The target is a DinB-like domain-containing protein from Gemmatimonadota.

Target sequence: MRSLLAATLALSMLASAARAQTKQQLVDDWERQRTNVLAYIDAMPDSAMAFHPTPGVRDFAQQIVHFVATNLEVAAMTLKGAKEAPFTLDTTQLHQKAALRDYTDRVYGYLLDALKSATPSQLLKQSSVYNLPAQSATRWLDLSYEHAVWTLGQTVPYLRLNGVTPPAYKQPL

Starting minibinder sequence: DDDDDEFTPEELEENATRFVKFASAFKDFLNPEQKEALEKLKKAVKNKKFDPKELRRLTRIILFG

Backbone model:
Amino acid sequence: MRSLLAATLALSMLASAARAQTKQQLVDDWERQRTNVLAYIDAMPDSAMAFHPTPGVRDFAQQIVHFVATNLEVAAMTLKGAKEAPFTLDTTQLHQKAALRDYTDRVYGYLLDALKSATPSQLLKQSSVYNLPAQSATRWLDLSYEHAVWTLGQTVPYLRLNGVTPPAYKQPL
Amino acid sequence: DDDDDEFTPEELEENATRFVKFASAFKDFLNPEQKEALEKLKKAVKNKKFDPKELRRLTRIILFG
């Protein structure tokens, strides 16, 4: 009995430590994404917020808002149990660099606060985003993170076509 | 495959209706493929045609496209 209880307590402590390390990795990743996205917004001239490389793609501001708004929606639903995003960007302000930057920073602040305050059980909780199959909150954050990196990377040619050398992208390692 | 077991017809309708509201608020931020997906989704809601595989495909295009 004493040996089994000691082994059970040791396994519980190891599992708790691993979960704390995983959450810290998510926080570090999302802090880094916040830094990279804000740096890209800051680097683009005000006059180029509506720049299209071709007619068939989103403009620069639309590229940013698309993944930032998706991040907010997913985080609100999966970490906070919300039915809708707690705030939006007024579309009349989309091409105002300061408004886009403020909205973006507010979204990452919300997401990081929700992530930091989430319990281990909240992070493992299975939920659906609309009609998409149920995933854990950590899996939803991973999918949102990948989408955001892929979309931000699409803006590199936008910057170069406007005479801007893209900011050094802060890497994970 | 387990994709057709996850939602009741009532859940599919509710989730699709809520998603159309969300996506319509952001239609100016959608590319042409996503706008087409939103129009298909609106039509599915109007006609009450809730195929789980099609709804998932359209939702994925709009959210992560």

All structures and binding effects described here are computed, and however plausible, they remain unmeasured predictions.

The first mutant, E6Q, leaves the modelled interface about as good as that of the starting design. Glu6, in the binder's N-terminal loop, hydrogen-bonds to the target's Ser128 and to the backbone of Ala134 while resting against Pro133. Glutamine keeps the latter two contacts but loses Ser128, so neither that bond nor the negative charge appears essential. The starting design remains the incumbent, the best design so far and the basis for each new mutant.

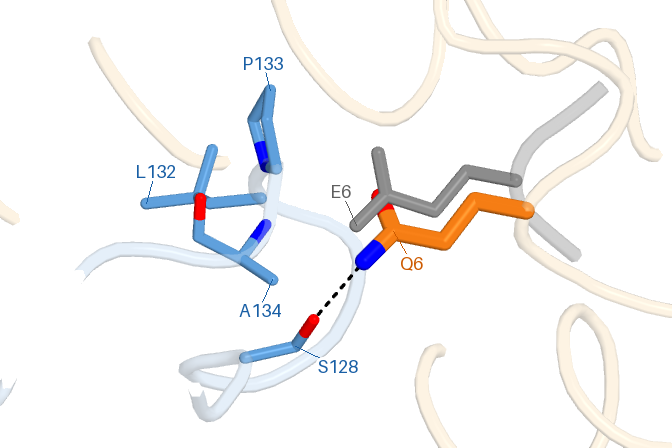
E6Q beside target Ser128, Leu132, Pro133 and Ala134, with the old side chain in gray, the new one in orange and target residues in blue. The close-ups each come from a single predicted structure, whose polar contacts are dashed; only those that persist from model to model count as bonds in the text.

F64Y draws level in the prediction and is not kept. Phe64, at the end of the binder's third helix, lies against target Thr70, Trp140 and His147. Tyrosine gives up Trp140, reaches Leu143 and hydrogen-bonds to Ser144, while binder Leu63 picks up target Val74. The site seems to accommodate a hydroxyl without rewarding it.

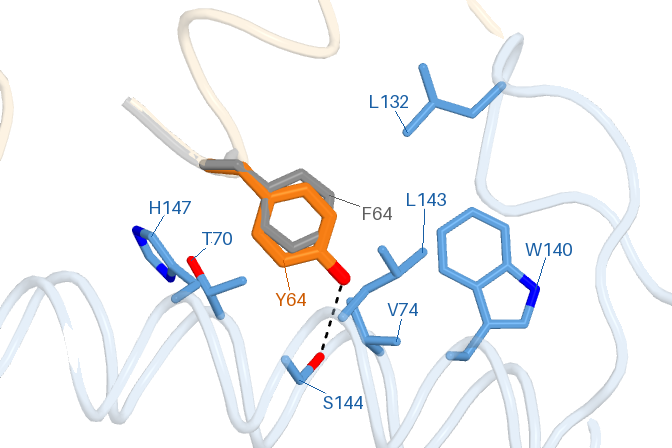
F64Y among target Thr70, Trp140, Leu143, Ser144 and His147.

With R56A, the modelled interface improves. Arg56, in the third helix, leans on target Leu132 and Pro133, whereas alanine only grazes this loop. Elsewhere, binder Pro32 gains contact with target Gly56. A long, charged side chain with no steady polar partner on the target may cost more than its packing returns, and alanine suits a helix well. This mutant becomes the incumbent.

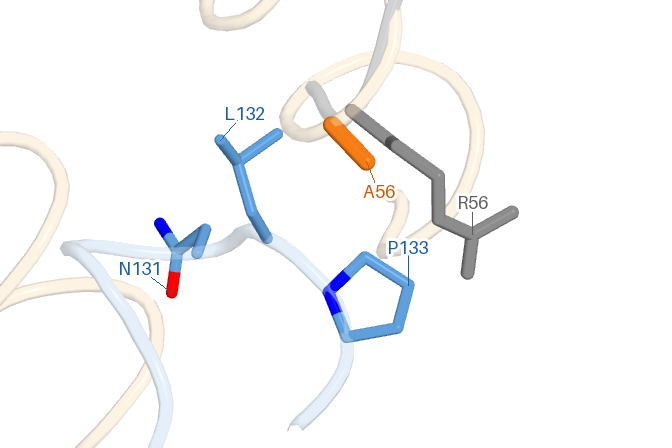
R56A next to target Asn131, Leu132 and Pro133.

D2E/P32R makes no appreciable difference to the prediction, and neither swap is retained. Binder position 2 has no steady target contact with either acidic residue. At the start of the second helix, arginine only brushes target Gly56, against which Pro32 had packed, suggesting that this contact matters little.

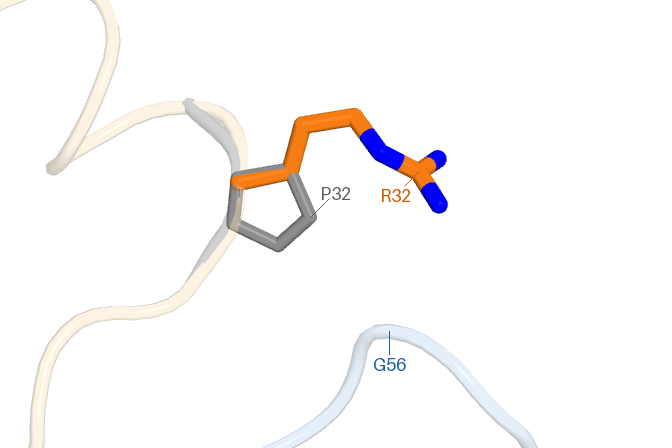
P32R near target Gly56.

Under F19Y, the modelled interface deteriorates sharply, and the swap is rejected. Both the old and new rings at this first-helix position pack against target Tyr130, but contacts shift further along the binder. The backbone of Asp28 loses its bond to target Gln62, Phe29 trades target Val65 for Gln62, and Arg18 comes close to the like-charged target Lys83. The added hydroxyl may fit poorly in a nonpolar space and displace the helix.

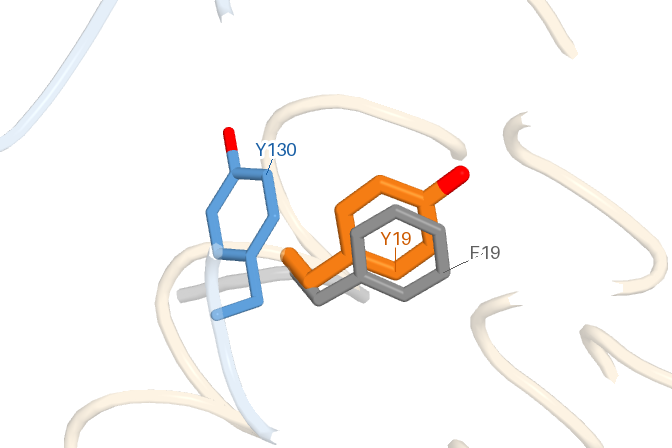
F19Y against target Tyr130.

F22L finishes about even with the incumbent in the prediction and is set aside. Phe22, in the first helix, rests on target Glu73. Leucine keeps that contact and adds Tyr130, while binder Glu14 forms a salt bridge with target Lys83. An aromatic ring is apparently not required here.

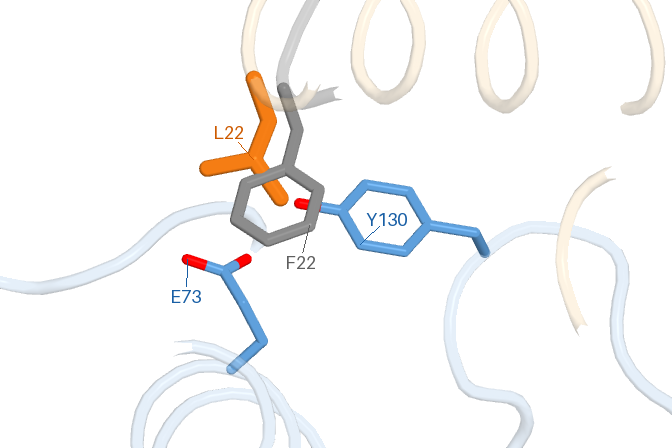
F22L with target Glu73 and Tyr130.

A56P comes out behind in the prediction, so Ala56 stays. Like alanine, proline makes only glancing contact with the target loop around Asn131 and Leu132. The backbone of binder Leu12 loses its hydrogen bond to target Asn131, although that of Phe64 gains one to target His147. Proline lacks the amide hydrogen that helical bonding needs, so strain in the third helix is a likely cause.

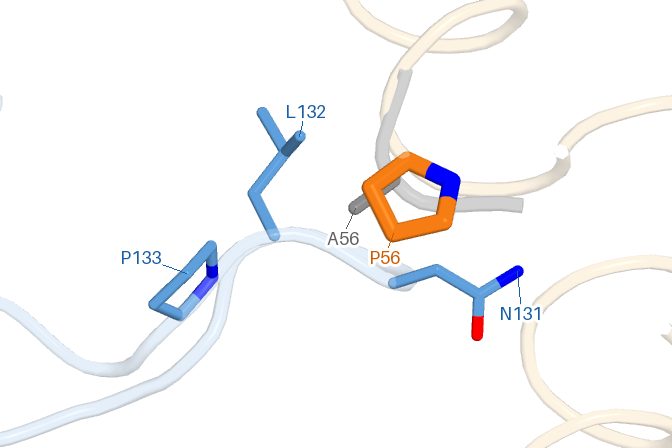
A56P beside target Asn131, Leu132 and Pro133.

For N31D/P32G, the modelled interface neither improves nor deteriorates, and the pair is dropped. Asn31, in the loop after the binder's first helix, scarcely reaches target Gly56 and Arg58. Aspartate forms a salt bridge with Arg58, while glycine at position 32 gives up the contact with Gly56. The effects may cancel, or both may be small.

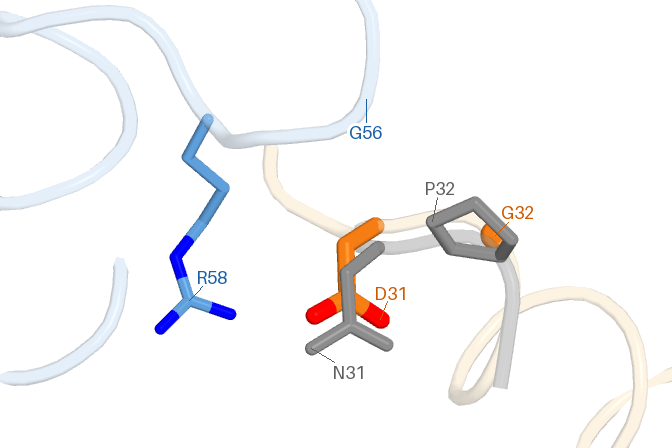
N31D/P32G near target Gly56 and Arg58.

L63V falls far behind in the prediction and is discarded. Leu63, late in the third helix, packs against target Thr70 and hydrogen-bonds to it through the backbone. With valine, the packing disappears and the backbone bonds to target His147 instead. Binder Phe64 also loses Thr70, and binder Asn15 stops packing on target Asn131. Valine is shorter, branched close to the backbone and less suited to helices, which may change how this end of the binder sits.

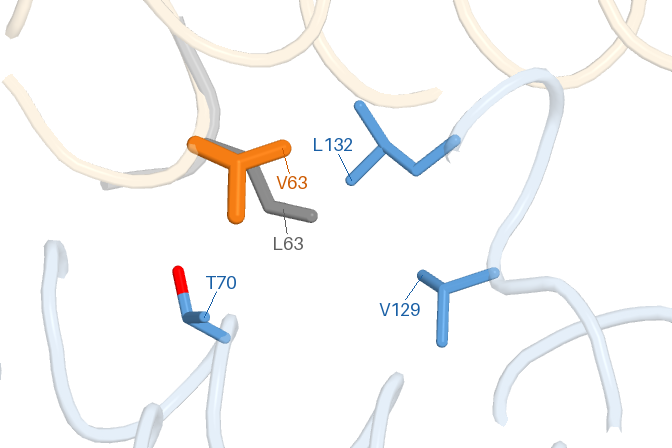
L63V with target Thr70, Val129 and Leu132.

The prediction is essentially unmoved by A23G, which is not carried forward. Neither residue at this first-helix position makes steady contact with the target. Target His66 exchanges a hydrogen bond with the backbone of binder Gly65 for bonds with binder Gln34 and the Ile62 backbone, to no evident advantage.

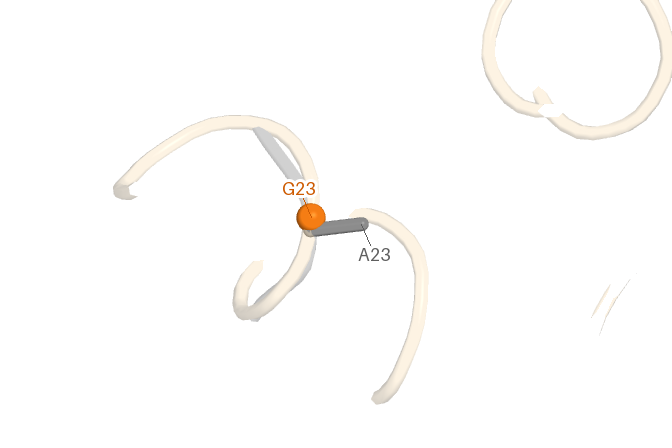
A23G, with no target residue close enough to be drawn.

F64Y, now on the Ala56 background, again ties with the incumbent in the prediction. Tyrosine once more exchanges target Trp140 for Leu143 and a hydrogen bond to Ser144, and this time its backbone also bonds to His147. Either aromatic residue seems to serve on this helical surface, and Phe64 is retained.

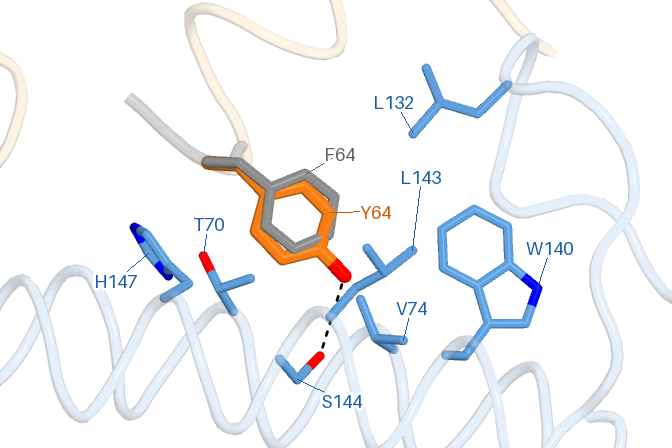
F64Y on the Ala56 background, among target Thr70, Trp140, Leu143, Ser144 and His147.

A56L/F64G comes out far behind in the prediction and is rejected. The mutant cannot be placed reliably on the target, so its contacts are unknown. Glycine removes the ring that lay against target Thr70, Trp140 and His147, a plausible cause of the loss. However, leucine also restores bulk at binder position 56, and the two effects cannot be separated.

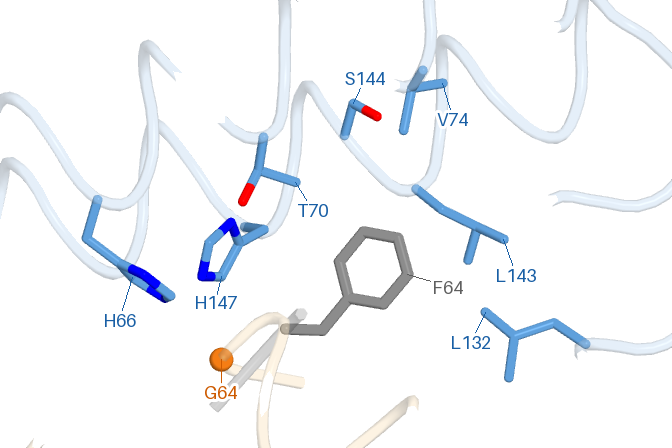
F64G, overlaid on the earlier design's pose, with nearby target residues including His66, Thr70, Leu143 and His147.

The modelled interface holds steady with E14R/F22N, and the incumbent stands. In the first helix, Glu14 only skims target Lys83, and arginine there finds no steady partner. Asn22 replaces the packing on target Glu73 with hydrogen bonds to Tyr130 and the Lys83 backbone. Polar contacts may thus compensate for the lost ring, at least in this pairing.

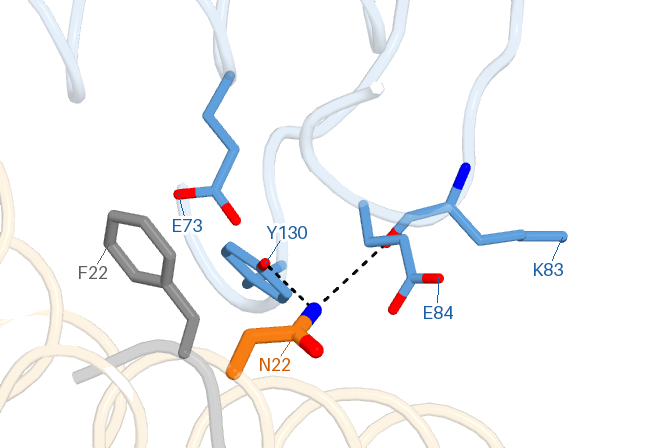
F22N among target Glu73, Lys83, Glu84 and Tyr130.

With F7I/R60V, the modelled interface deteriorates, and both swaps are abandoned. Phe7, in the N-terminal loop, covers target Ser128, Asn131 and Leu132, but isoleucine makes no lasting contact. In the third helix, valine packs on target Leu132 as Arg60 did. Binder Leu12 and Asn15 both lose their hydrogen bonds to target Asn131. That loosened grip may explain the result, though either swap could be responsible.

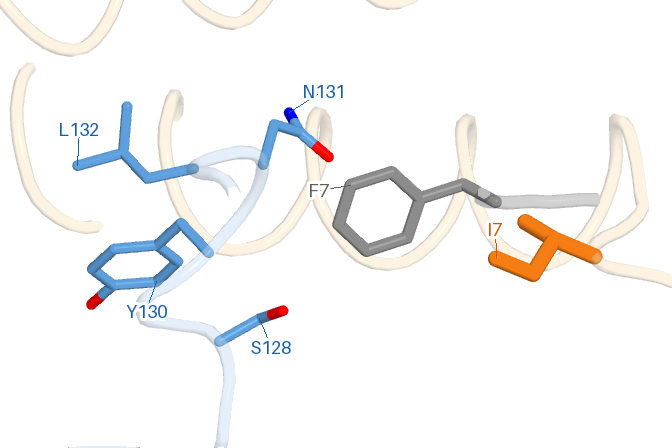
F7I beside target Ser128, Tyr130, Asn131 and Leu132.

F19L/F22Y comes out ahead in the prediction and becomes the incumbent. Leu19 preserves the packing on target Tyr130, while Tyr22 keeps target Glu73 and extends to Ala69. Along the same helix, binder Glu14 and Lys21 form salt bridges with target Lys83 and Glu84, respectively, and binder Phe26 gains target Val65. A smaller nonpolar residue at 19 and a longer one at 22 may together seat the helix better, but neither swap is tested alone.

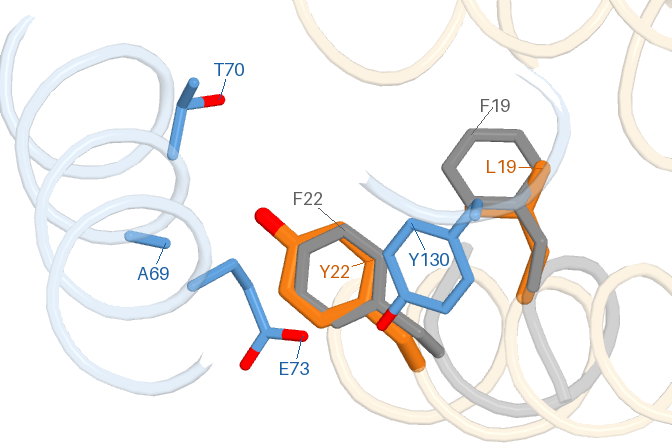
F19L/F22Y with target Ala69, Thr70, Glu73 and Tyr130.

N15P/L55Y makes the modelled interface deteriorate severely and is not adopted. Asn15, in the first helix, hydrogen-bonds to target Asn131 and the Tyr130 backbone. Proline still touches both residues but makes neither bond, and it may distort the helix. In the third helix, Tyr55 bonds to the Tyr130 backbone in place of the packing of Leu55 on Asn131. Binder Leu12 also loses its bond to Asn131, and binder Phe7 slips off target Ser128 and Leu132. Proline is the more obvious suspect, although the tyrosine may contribute.

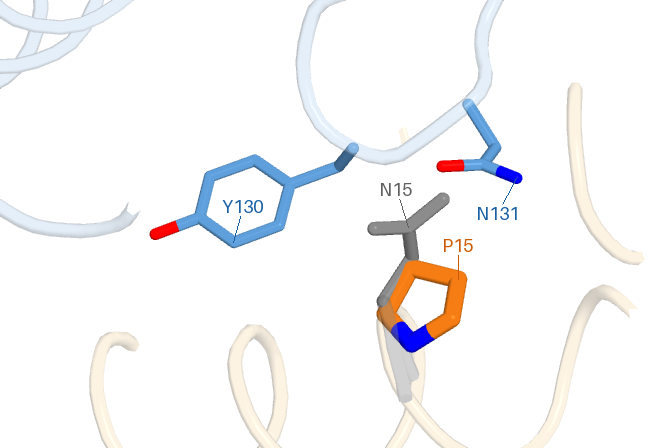
N15P next to target Tyr130 and Asn131.

F29S improves the modelled interface and takes over as the incumbent. Phe29, at the end of the first helix, touches target Ala61, Gln62, Val65, Thr91, Leu94 and His95, whereas serine keeps only Gln62. Binder Arg18 loses its bond to the target Lys83 backbone and sits near that residue's positive charge, and binder Gln34 loses its bond to target His66. The contacts do not explain the gain. One possibility is that the bulky ring hinders the seating of the rest of the helix.

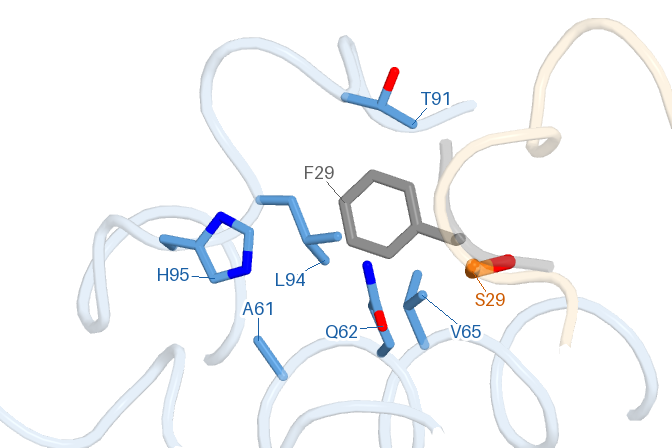
F29S with target Ala61, Gln62, Val65, Thr91, Leu94 and His95.

F7N is on a par with the incumbent in the prediction and is not kept. Asparagine gives up the ring's packing on target Ser128, Asn131 and Leu132, barely reaching Asn131. The ring therefore looks dispensable on this background. This suggests that the setback with F7I/R60V owes more to the valine, or to the lost hydrogen bonds with Asn131, than to the missing ring itself.

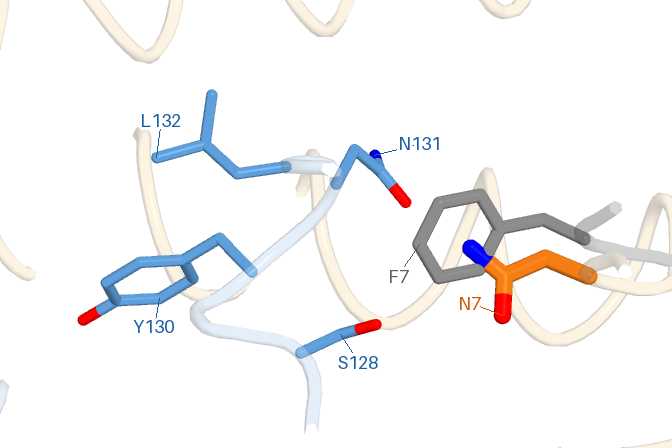
F7N beside target Ser128, Tyr130, Asn131 and Leu132.

The best design overall carries F19L/F22Y/F29S/R56A. It comes out far ahead of the starting design in the prediction, and its interface is modelled with confidence.

Final minibinder sequence: DDDDDEFTPEELEENATRLVKYASAFKDSLNPEQKEALEKLKKAVKNKKFDPKELARLTRIILFG

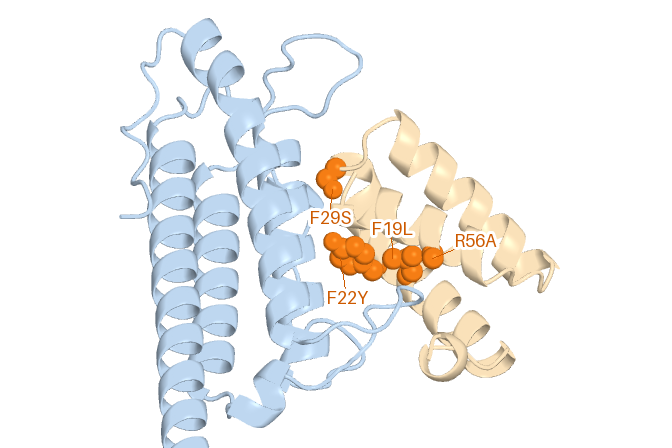
The final complex, with the target in pale blue, the binder in pale orange and the side chains that differ from the start as orange spheres.

The predictions favor a binder that holds both the target's Tyr130–Leu132 loop and the helical surface around Thr70. At the loop, they favor hydrogen bonds from binder Asn15 and the Leu12 backbone to target Asn131, with a nonpolar residue such as Leu19 against target Tyr130. On the helical surface, they favor leucine at binder position 63 and an aromatic ring, phenylalanine or tyrosine, at 64. Position 22 tolerates varied chemistry, but the preferred combination pairs Leu19 with Tyr22, which in the final model lies on target Ala69 and Glu73 and hydrogen-bonds to the Thr70 backbone. Binder Phe26 packs on target Val65, Ala69 and Thr91, and binder Lys21 pairs with target Glu84, though neither position is varied.

Small side chains are favored at binder positions 29 and 56, serine and alanine respectively, even though they touch less of the target. Positions 2, 6, 23, 31 and 32 appear tolerant of the swaps tried, as does position 7 of asparagine. The predictions argue against tyrosine at 19, valine at 63 and proline at 56, and against the pairs N15P/L55Y, A56L/F64G and F7I/R60V. They give no reason to add a hydrogen bond or salt bridge for its own sake, particularly at the expense of the hold on target Asn131 or Thr70.